The target is the small subunit of phosphomevalonate dehydratase from Methanothermobacter thermautotrophicus.

Target sequence: MEVDCRVISRGKGRGPVLVSTEPLSFLGGVDPGTGRVIDQKHPLHGRSIRGKVLLIPGGKGSTVGSYVIFQMAKNETAPAAIICLNAEPIIATGAIMAGIPMVDRPSEDLLGLLEDSMEVEVDADEGKIRF

Starting binder: FSAEEIRIMDERHRLSMEVVDTGSQEAINRLIAHYEKAKAKGYGKVAEMIKAAADRLQERVDDQ

This is the structural model for those sequences.
């Protein structure tokens, strides 16, 4: 299946999808050294986002979250790609600075279509999500 | 980060999203000016992150 989307940060990434209906805070919610979700109240708690296609409704938290995303790329713990319903400036800028492929505004209801660990490709050069 | 560094980072986020939303060279030029100002004020670490965003966004605008 191929879904249209808006390009936030160019590049291509693929991997198992991590699906969350809850926003993720990168500052305090993710360990940038490991990629593990450490927010104990988040549905993805204990899961690693490293190398995954991360599907979230959006981010939350403070301005420093963009720096945390940048650190994750340097640590090689970043997701392979990020899909948001609507990108927020902090996550968008973090992905851009880090060179992480990122898209938003998918033309289909991905939260209804994608199940955990499905293989997903994000083509943020053409604005396509393939699964 | 200091309060001033946070304000510099927030402006970077706003300007970066403006480039995404508009695809305009004018928005990139404002982001570059923001980089130069932060660098001139001695906020080198934060300034280099602005430059990283600007370089990536410039590539996107050049390709459209």
């Amino acid at each position: 299946m191929e879904v249209d989307c808006r390009v936030i940060s160019r590049g291509k990434g693929r991997g198992p999808v991590l699906v969350s209906t809850e926003p993720l805070s990168f500052l305090g919610g993710v360990d940038p050294g490991t990629g593990r979700v450490i927010d104990q109240k988040h549905p993805l708690h204990g899961r690693s986002i490293r190398g995954k296609v991360l599907l979230i409704p959006g981010g939350k938290g403070s301005t420093v979250g963009s720096y945390v995303i940048f650190q994750m790329a340097k640590n090689e713990t970043a997701p392979a790609a990020i899909i948001c319903l609507n990108a927020e400036p902090i996550i968008a800028t973090g992905a851009i600075m880090a060179g992480i492929p990122m898209v938003d505004r998918p033309s289909e209801d991905l939260l209804g279509l994608l199940e955990d660990s499905m293989e997903v490709e994000v083509d943020a050069d053409e604005g396509k999500i393939r699964f | 980060f200091s309060a001033e560094e946070i304000r510099i980072m927030d402006e970077r986020h706003r300007l970066s999203m403006e480039v995404v939303d508009t695809g305009s060279q004018e928005a990139i030029n404002r982001l570059i000016a923001h980089y130069e100002k932060a660098k001139a004020k001695g906020y080198g670490k934060v300034a280099e992150m602005i430059k990283a965003a600007a370089d990536r966004l410039q590539e996107r605008v050049d390709d459209q």

All structures and binding changes described here are computational predictions, not experimental observations.

## Variant 1: p.His13Asn and p.Arg60Phe

Editing the starting binder with p.His13Asn and p.Arg60Phe gives a slight predicted loss. In binder helix 1, Asn13 keeps histidine's hydrogen bond to target Ser66 and adds one to Thr93, but no longer rests against Thr63 or Ile90. In helix 3, Phe60 cannot replace arginine's hydrogen bonds to the target backbone at Val7 and Ile8. The starting binder remains the current lead.

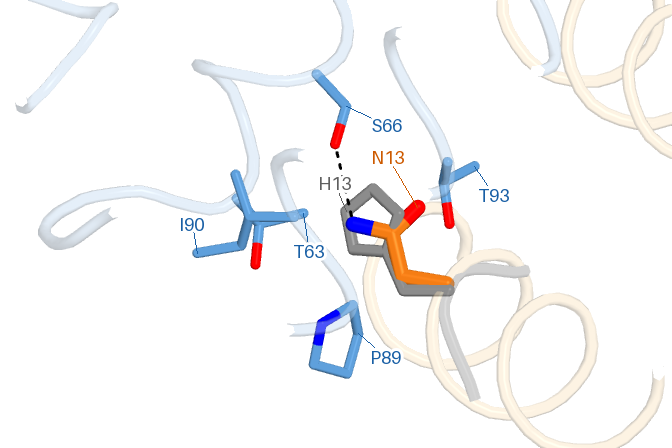
The p.His13Asn edit, with the old side chain in gray, the new one in orange, and target Thr63, Ser66, Ile90 and Thr93 in blue. In every panel, a dashed line is a polar contact in that particular model; only those that persist from model to model count as bonds in the text.

## Variant 2: p.Asp10Asn and p.Asp21Tyr

With p.Asp10Asn and p.Asp21Tyr, predicted affinity falls sharply. Binder Asn10 meets target Thr63 as aspartate does, while Tyr21 gives up a salt bridge and only grazes target Arg6. Binder His13 also loses touch with target Pro89. Removing two negative charges may matter, but the contacts do not fully explain so large a drop.

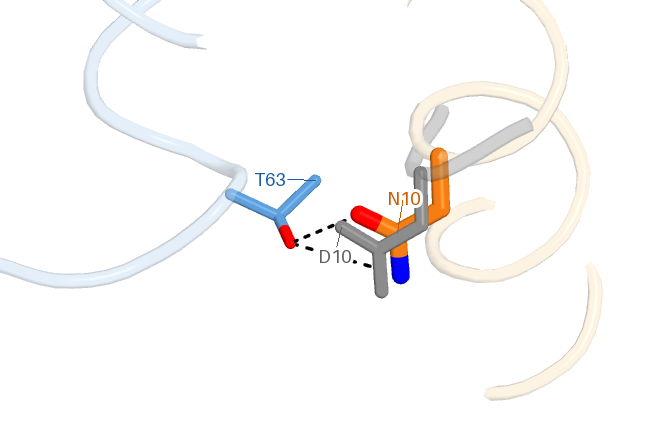
The p.Asp10Asn edit beside target Thr63.

## Variant 3: p.Met17Phe and p.Asp21Glu

Pairing p.Met17Phe with p.Asp21Glu brings a slight predicted gain. Where binder Met17 touches only target Pro89, the phenylalanine ring also covers Ala87 and Ala92. Binder Glu21 keeps its charge but loses the salt bridge to target Arg6, so broader nonpolar contact may be outweighing that cost. Both edits enter the current lead.

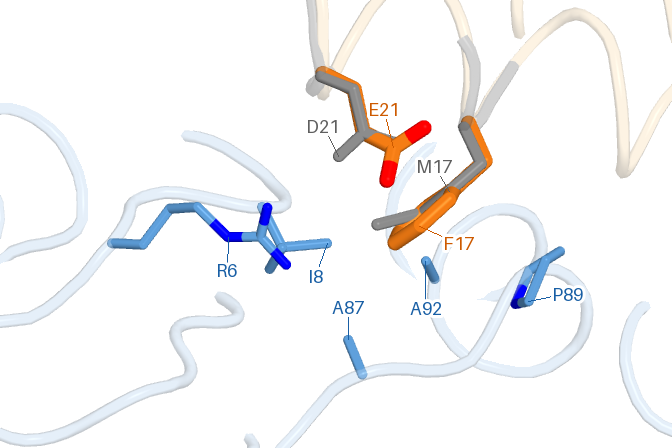
The p.Met17Phe and p.Asp21Glu edits near target Arg6, Ala87, Pro89 and Ala92.

## Variant 4: p.Met49Tyr and p.Leu57Ile

The helix 3 edits p.Met49Tyr and p.Leu57Ile produce a large predicted loss. In the current lead, Met49 nestles against target Tyr67, Phe70 and Met97, and Leu57 against target Ile96. The variant cannot be placed reliably on the target, so its contacts are unknown. A rigid ring or a differently branched chain might fit these surfaces poorly.

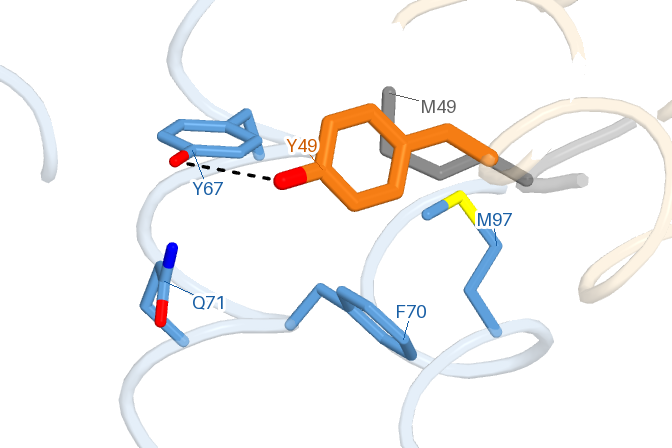
The p.Met49Tyr edit with target Tyr67, Phe70 and Met97.

## Variant 5: p.His13Tyr and p.Lys45Phe

After p.His13Tyr and p.Lys45Phe, predicted affinity falls steeply. Beforehand, binder His13 sits among target Thr63, Ser66, Pro89, Ile90 and Thr93, while binder Lys45 leans on target Tyr67. Tyrosine may be too large for histidine's niche, though no trustworthy model of this complex emerges to support that idea.

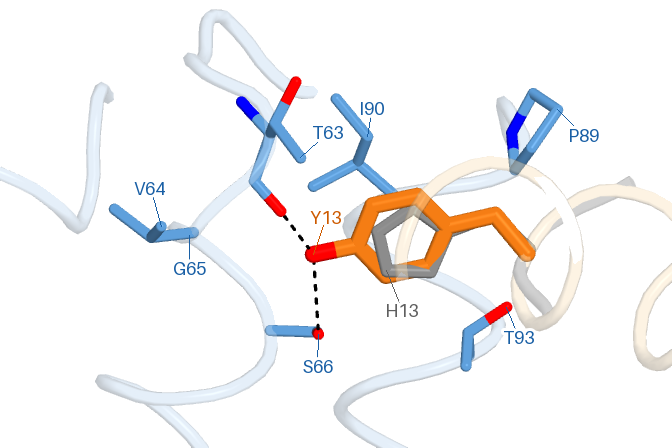
The p.His13Tyr edit among target Thr63, Ser66, Pro89, Ile90 and Thr93.

## Variant 6: p.Asp10Ser and p.Arg12Met

With p.Asp10Ser and p.Arg12Met in helix 1, predicted affinity rises, and this becomes the current lead. Binder Ser10 retains just the hydrogen bond to target Thr63. Binder Met12 drops arginine's bond to target Ser66 but still lies against Thr93 and Met97, a patch that may suit an uncharged chain. Elsewhere, binder Glu48 and Ala52 reach target Phe70, and Glu48 forms a salt bridge with target Lys74. Neither edit can take sole credit.

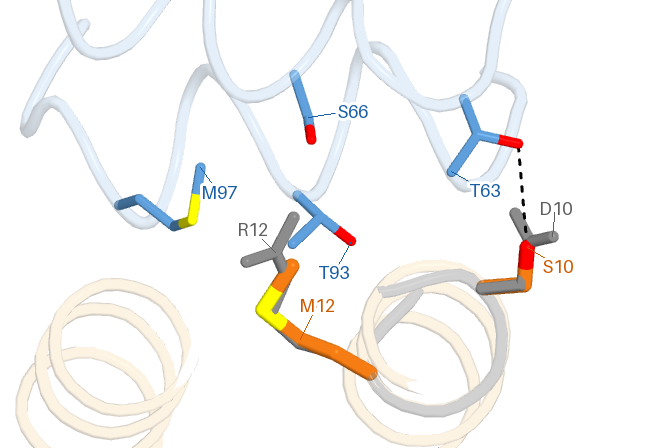
The p.Arg12Met and p.Asp10Ser edits with target Thr63, Ser66, Thr93 and Met97.

## Variant 7: p.Phe1Met and p.His13Ile

Combining p.Phe1Met and p.His13Ile gives a predicted loss. At the binder's N-terminus, Met1 holds on to target Tyr67 but not Val64. Binder Ile13 touches the same neighbors as histidine, yet cannot hydrogen bond to target Ser66, suggesting that filling this space is only part of the job.

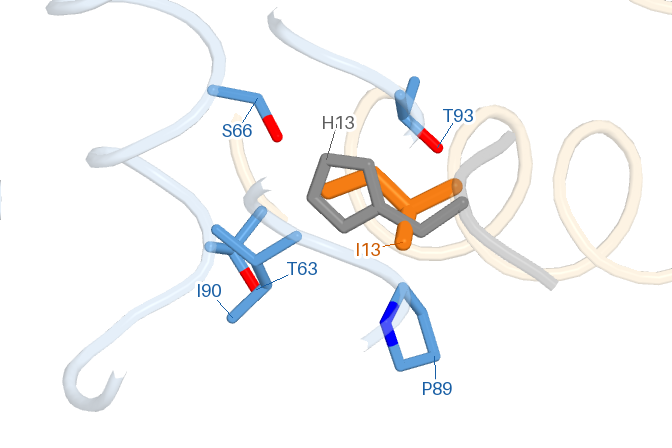
The p.His13Ile edit near target Ser66, Pro89, Ile90 and Thr93.

## Variant 8: p.Met49Leu and p.Arg60Phe

Under p.Met49Leu and p.Arg60Phe, predicted affinity falls. Binder Leu49 keeps methionine's partners, although nearby Glu48 and Ala52 lose target Phe70. Binder Phe60 rests only on target Arg10, without arginine's bonds to the backbone of Val7 and Ile8. Either disturbance could contribute.

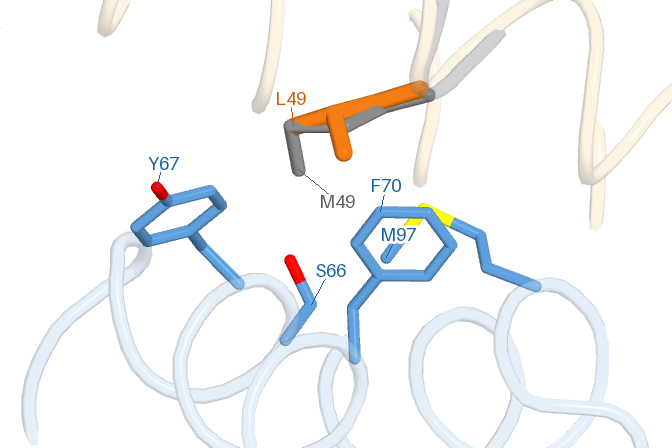
The p.Met49Leu edit facing target Tyr67, Phe70 and Met97.

## Variant 9: p.Ile6His and p.Met12His

The edits p.Ile6His and p.Met12His leave predicted affinity essentially unchanged, and neither is kept. Binder His6 only brushes target Thr63, which isoleucine packs against, and binder His12 retains target Thr93 but loses Met97. New contacts may compensate: binder Ala53 meets target Met97, and binder Glu59 gains a backbone hydrogen bond with target Arg10.

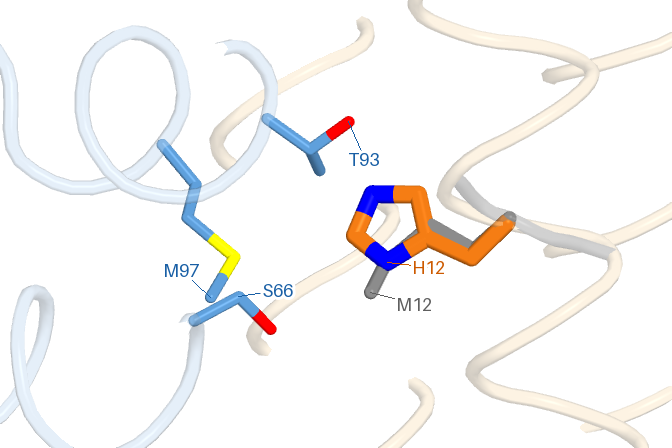
The p.Met12His edit alongside target Ser66, Thr93 and Met97.

## Variant 10: p.Ser10Asp and p.Asp63Ala

Together, p.Ser10Asp and p.Asp63Ala yield a slight predicted gain and join the current lead. The restored binder Asp10 both hydrogen bonds to target Thr63 and packs against it. Near the end of helix 3, binder Ala63 surrenders a salt bridge to target Arg10. Charge pairs can be worth little when water competes for them, which may explain why the trade is tolerated.

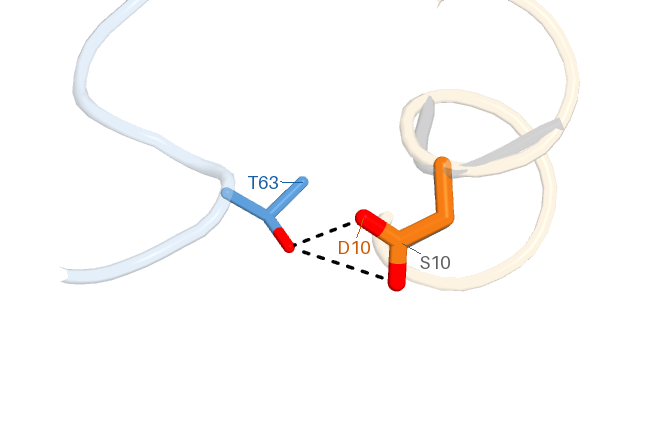
The p.Ser10Asp edit next to target Thr63.

## Variant 11: p.His13Gln and p.Arg60Gln

Introducing p.His13Gln and p.Arg60Gln results in a predicted loss. Binder Gln13 still bonds to target Ser66, but swaps packing on Thr63 for a bond to its backbone. At binder position 60, the hydrogen bonds shift from the backbone of target Val7 and Ile8 to that of Ile8 and Arg10. Since polar contacts survive, histidine's shape or arginine's reach and charge may be what is missing.

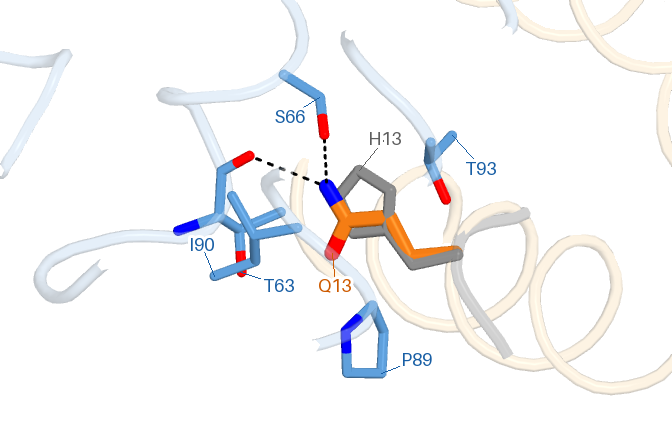
The p.His13Gln edit with target Thr63, Ser66 and Thr93.

## Variant 12: p.His13Asn and p.Ala63Asp

When p.His13Asn accompanies p.Ala63Asp, predicted affinity falls. Binder Asp63 recovers the salt bridge to target Arg10, and binder Asn13 keeps the bond to target Ser66. However, binder positions 10 and 13 both stop packing against target Thr63, so a looser fit there is a plausible cause.

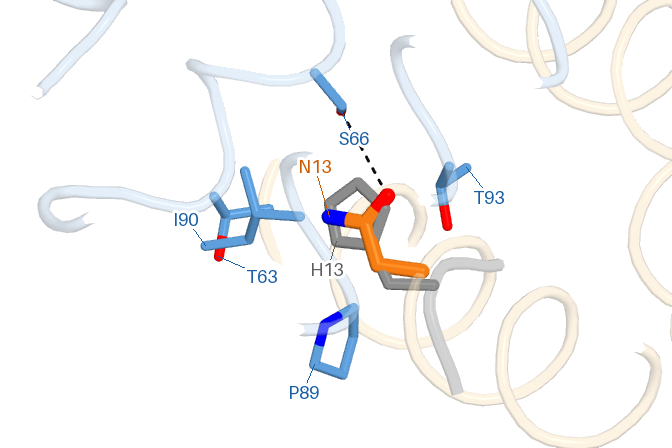
The p.His13Asn edit amid target Thr63, Ser66, Pro89, Ile90 and Thr93.

## Variant 13: p.Phe17Met and p.Arg60Met

For p.Phe17Met with p.Arg60Met, the outcome is a predicted loss. Binder Met17 retreats to target Pro89, leaving Ala87 and Ala92 uncovered. Binder Met60 touches target Arg10, but its side chain has no hydrogen bond donors to offer the neighboring strand. Both changes may carry a cost.

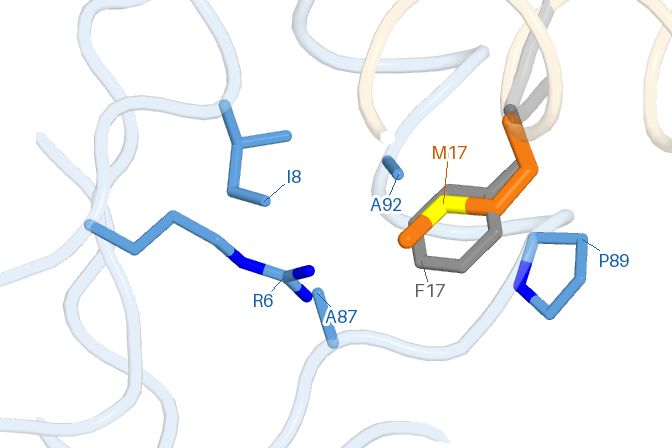
The p.Phe17Met edit by target Ala87, Pro89 and Ala92.

## Variant 14: p.His13Glu and p.Arg60Gln

With p.His13Glu and p.Arg60Gln, predicted affinity falls. Binder Glu13 reproduces histidine's contacts but puts a negative charge beside nonpolar target Pro89 and Ile90, which may be unfavorable. Binder Gln60 again lets go of target Val7, and binder Arg56 loses its hydrogen bonds to target Ser9, Arg10 and Ile96.

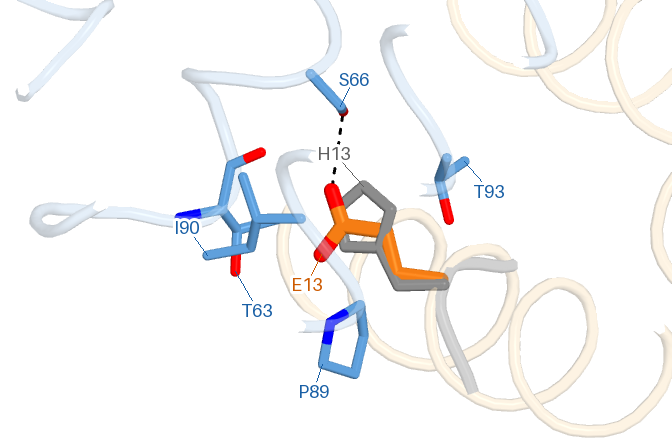
The p.His13Glu edit close to target Ser66, Pro89 and Ile90.

## Variant 15: p.Met49Thr and p.Ala53Leu

The pair p.Met49Thr and p.Ala53Leu brings a large predicted loss. The shorter binder Thr49 reaches target Met97 but neither Tyr67 nor Phe70. Binder Leu53 presses on target Thr93 and Ile96, which alanine only skims, while binder Met12 loses target Thr93 and Met97. The edits may open a gap in one place and crowd another.

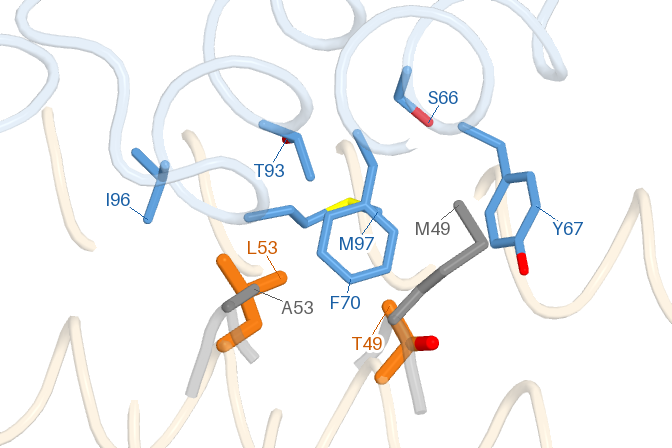
The p.Met49Thr and p.Ala53Leu edits with target Tyr67, Phe70, Thr93, Ile96 and Met97.

## Variant 16: p.Met9Ser and p.Phe17Tyr

After p.Met9Ser and p.Phe17Tyr, predicted affinity falls slightly. Binder Tyr17 exchanges packing on target Ala87 for hydrogen bonds to its backbone and to Arg6, and binder Glu21 gains a salt bridge to that arginine. Meanwhile, binder Ser9 all but loses methionine's contact with target Thr63, and binder Val20 parts from target Ile8. The polar additions apparently do not repay the lost packing.

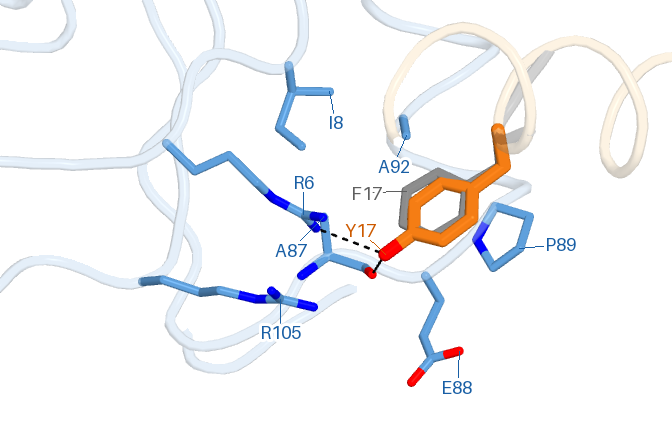
The p.Phe17Tyr edit near target Arg6, Ala87, Pro89 and Ala92.

## Variant 17: p.Met9Gln and p.Ala63Gln

With p.Met9Gln and p.Ala63Gln, predicted affinity holds about level, so the current lead stands. Binder Gln9 touches target Thr63 more lightly than methionine does, while binder Gln63 adds a hydrogen bond to target Arg10. The effects may cancel, or both may be small.

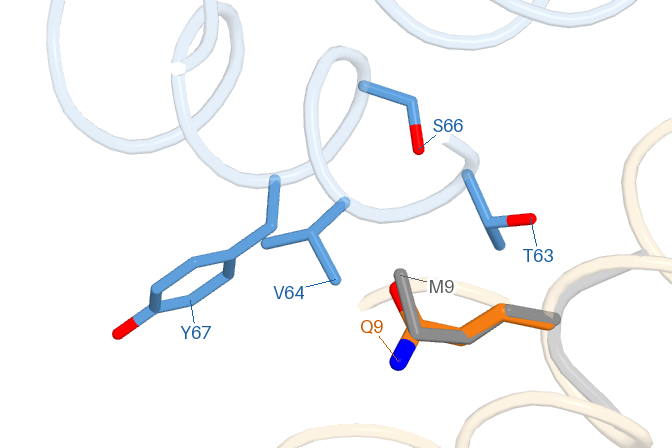
The p.Met9Gln edit opposite target Thr63, Val64, Ser66 and Tyr67.

## What the predictions favor

The best design overall is variant 10, a large predicted gain over the start, with a confidently modelled interface. Its net edits are p.Arg12Met, p.Met17Phe, p.Asp21Glu and p.Asp63Ala.

Final binder: FSAEEIRIMDEMHRLSFEVVETGSQEAINRLIAHYEKAKAKGYGKVAEMIKAAADRLQERVDAQ

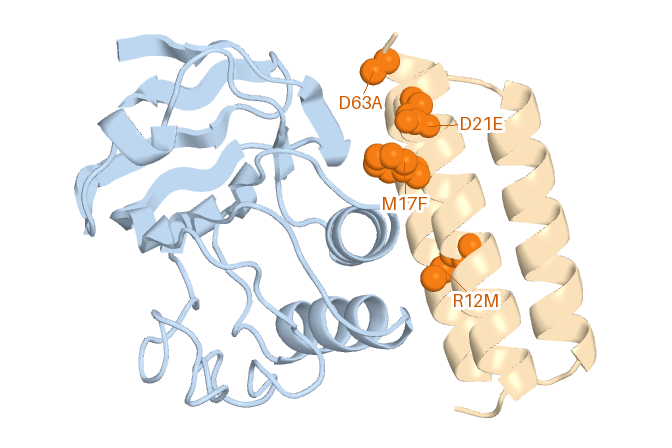
The whole final complex, with the target in pale blue, the binder in pale orange, and side chains that differ from the start as orange spheres.

Every variant changes two residues, so preferences at single positions are inferences. On binder helix 1, the predictions favor His13, whose compact ring fits among target Thr63, Pro89, Ile90 and Thr93 while bonding to Ser66. Every variant replacing it shows a predicted loss. Around it, they favor Asp10 against target Thr63, a nonpolar Met12 on target Thr93 and Met97, and an aromatic Phe17 over target Ala87, Pro89 and Ala92.

On binder helix 3, they favor the long, flexible Met49 against target Tyr67, Phe70 and Met97, and retain Leu57 on target Ile96. Binder Arg56 and Arg60 supply far-reaching hydrogen bond donors to the target stretch from Val7 to Arg10. Salt bridges from binder positions 21 and 63 appear dispensable.

The predictions argue against tyrosine at binder position 13 or 49, shortening 49 while enlarging 53, neutralizing 10 and 21 together, and replacing Arg60. Across the series, they tend to reward a close fit and well-placed hydrogen bonds more than extra polar contacts.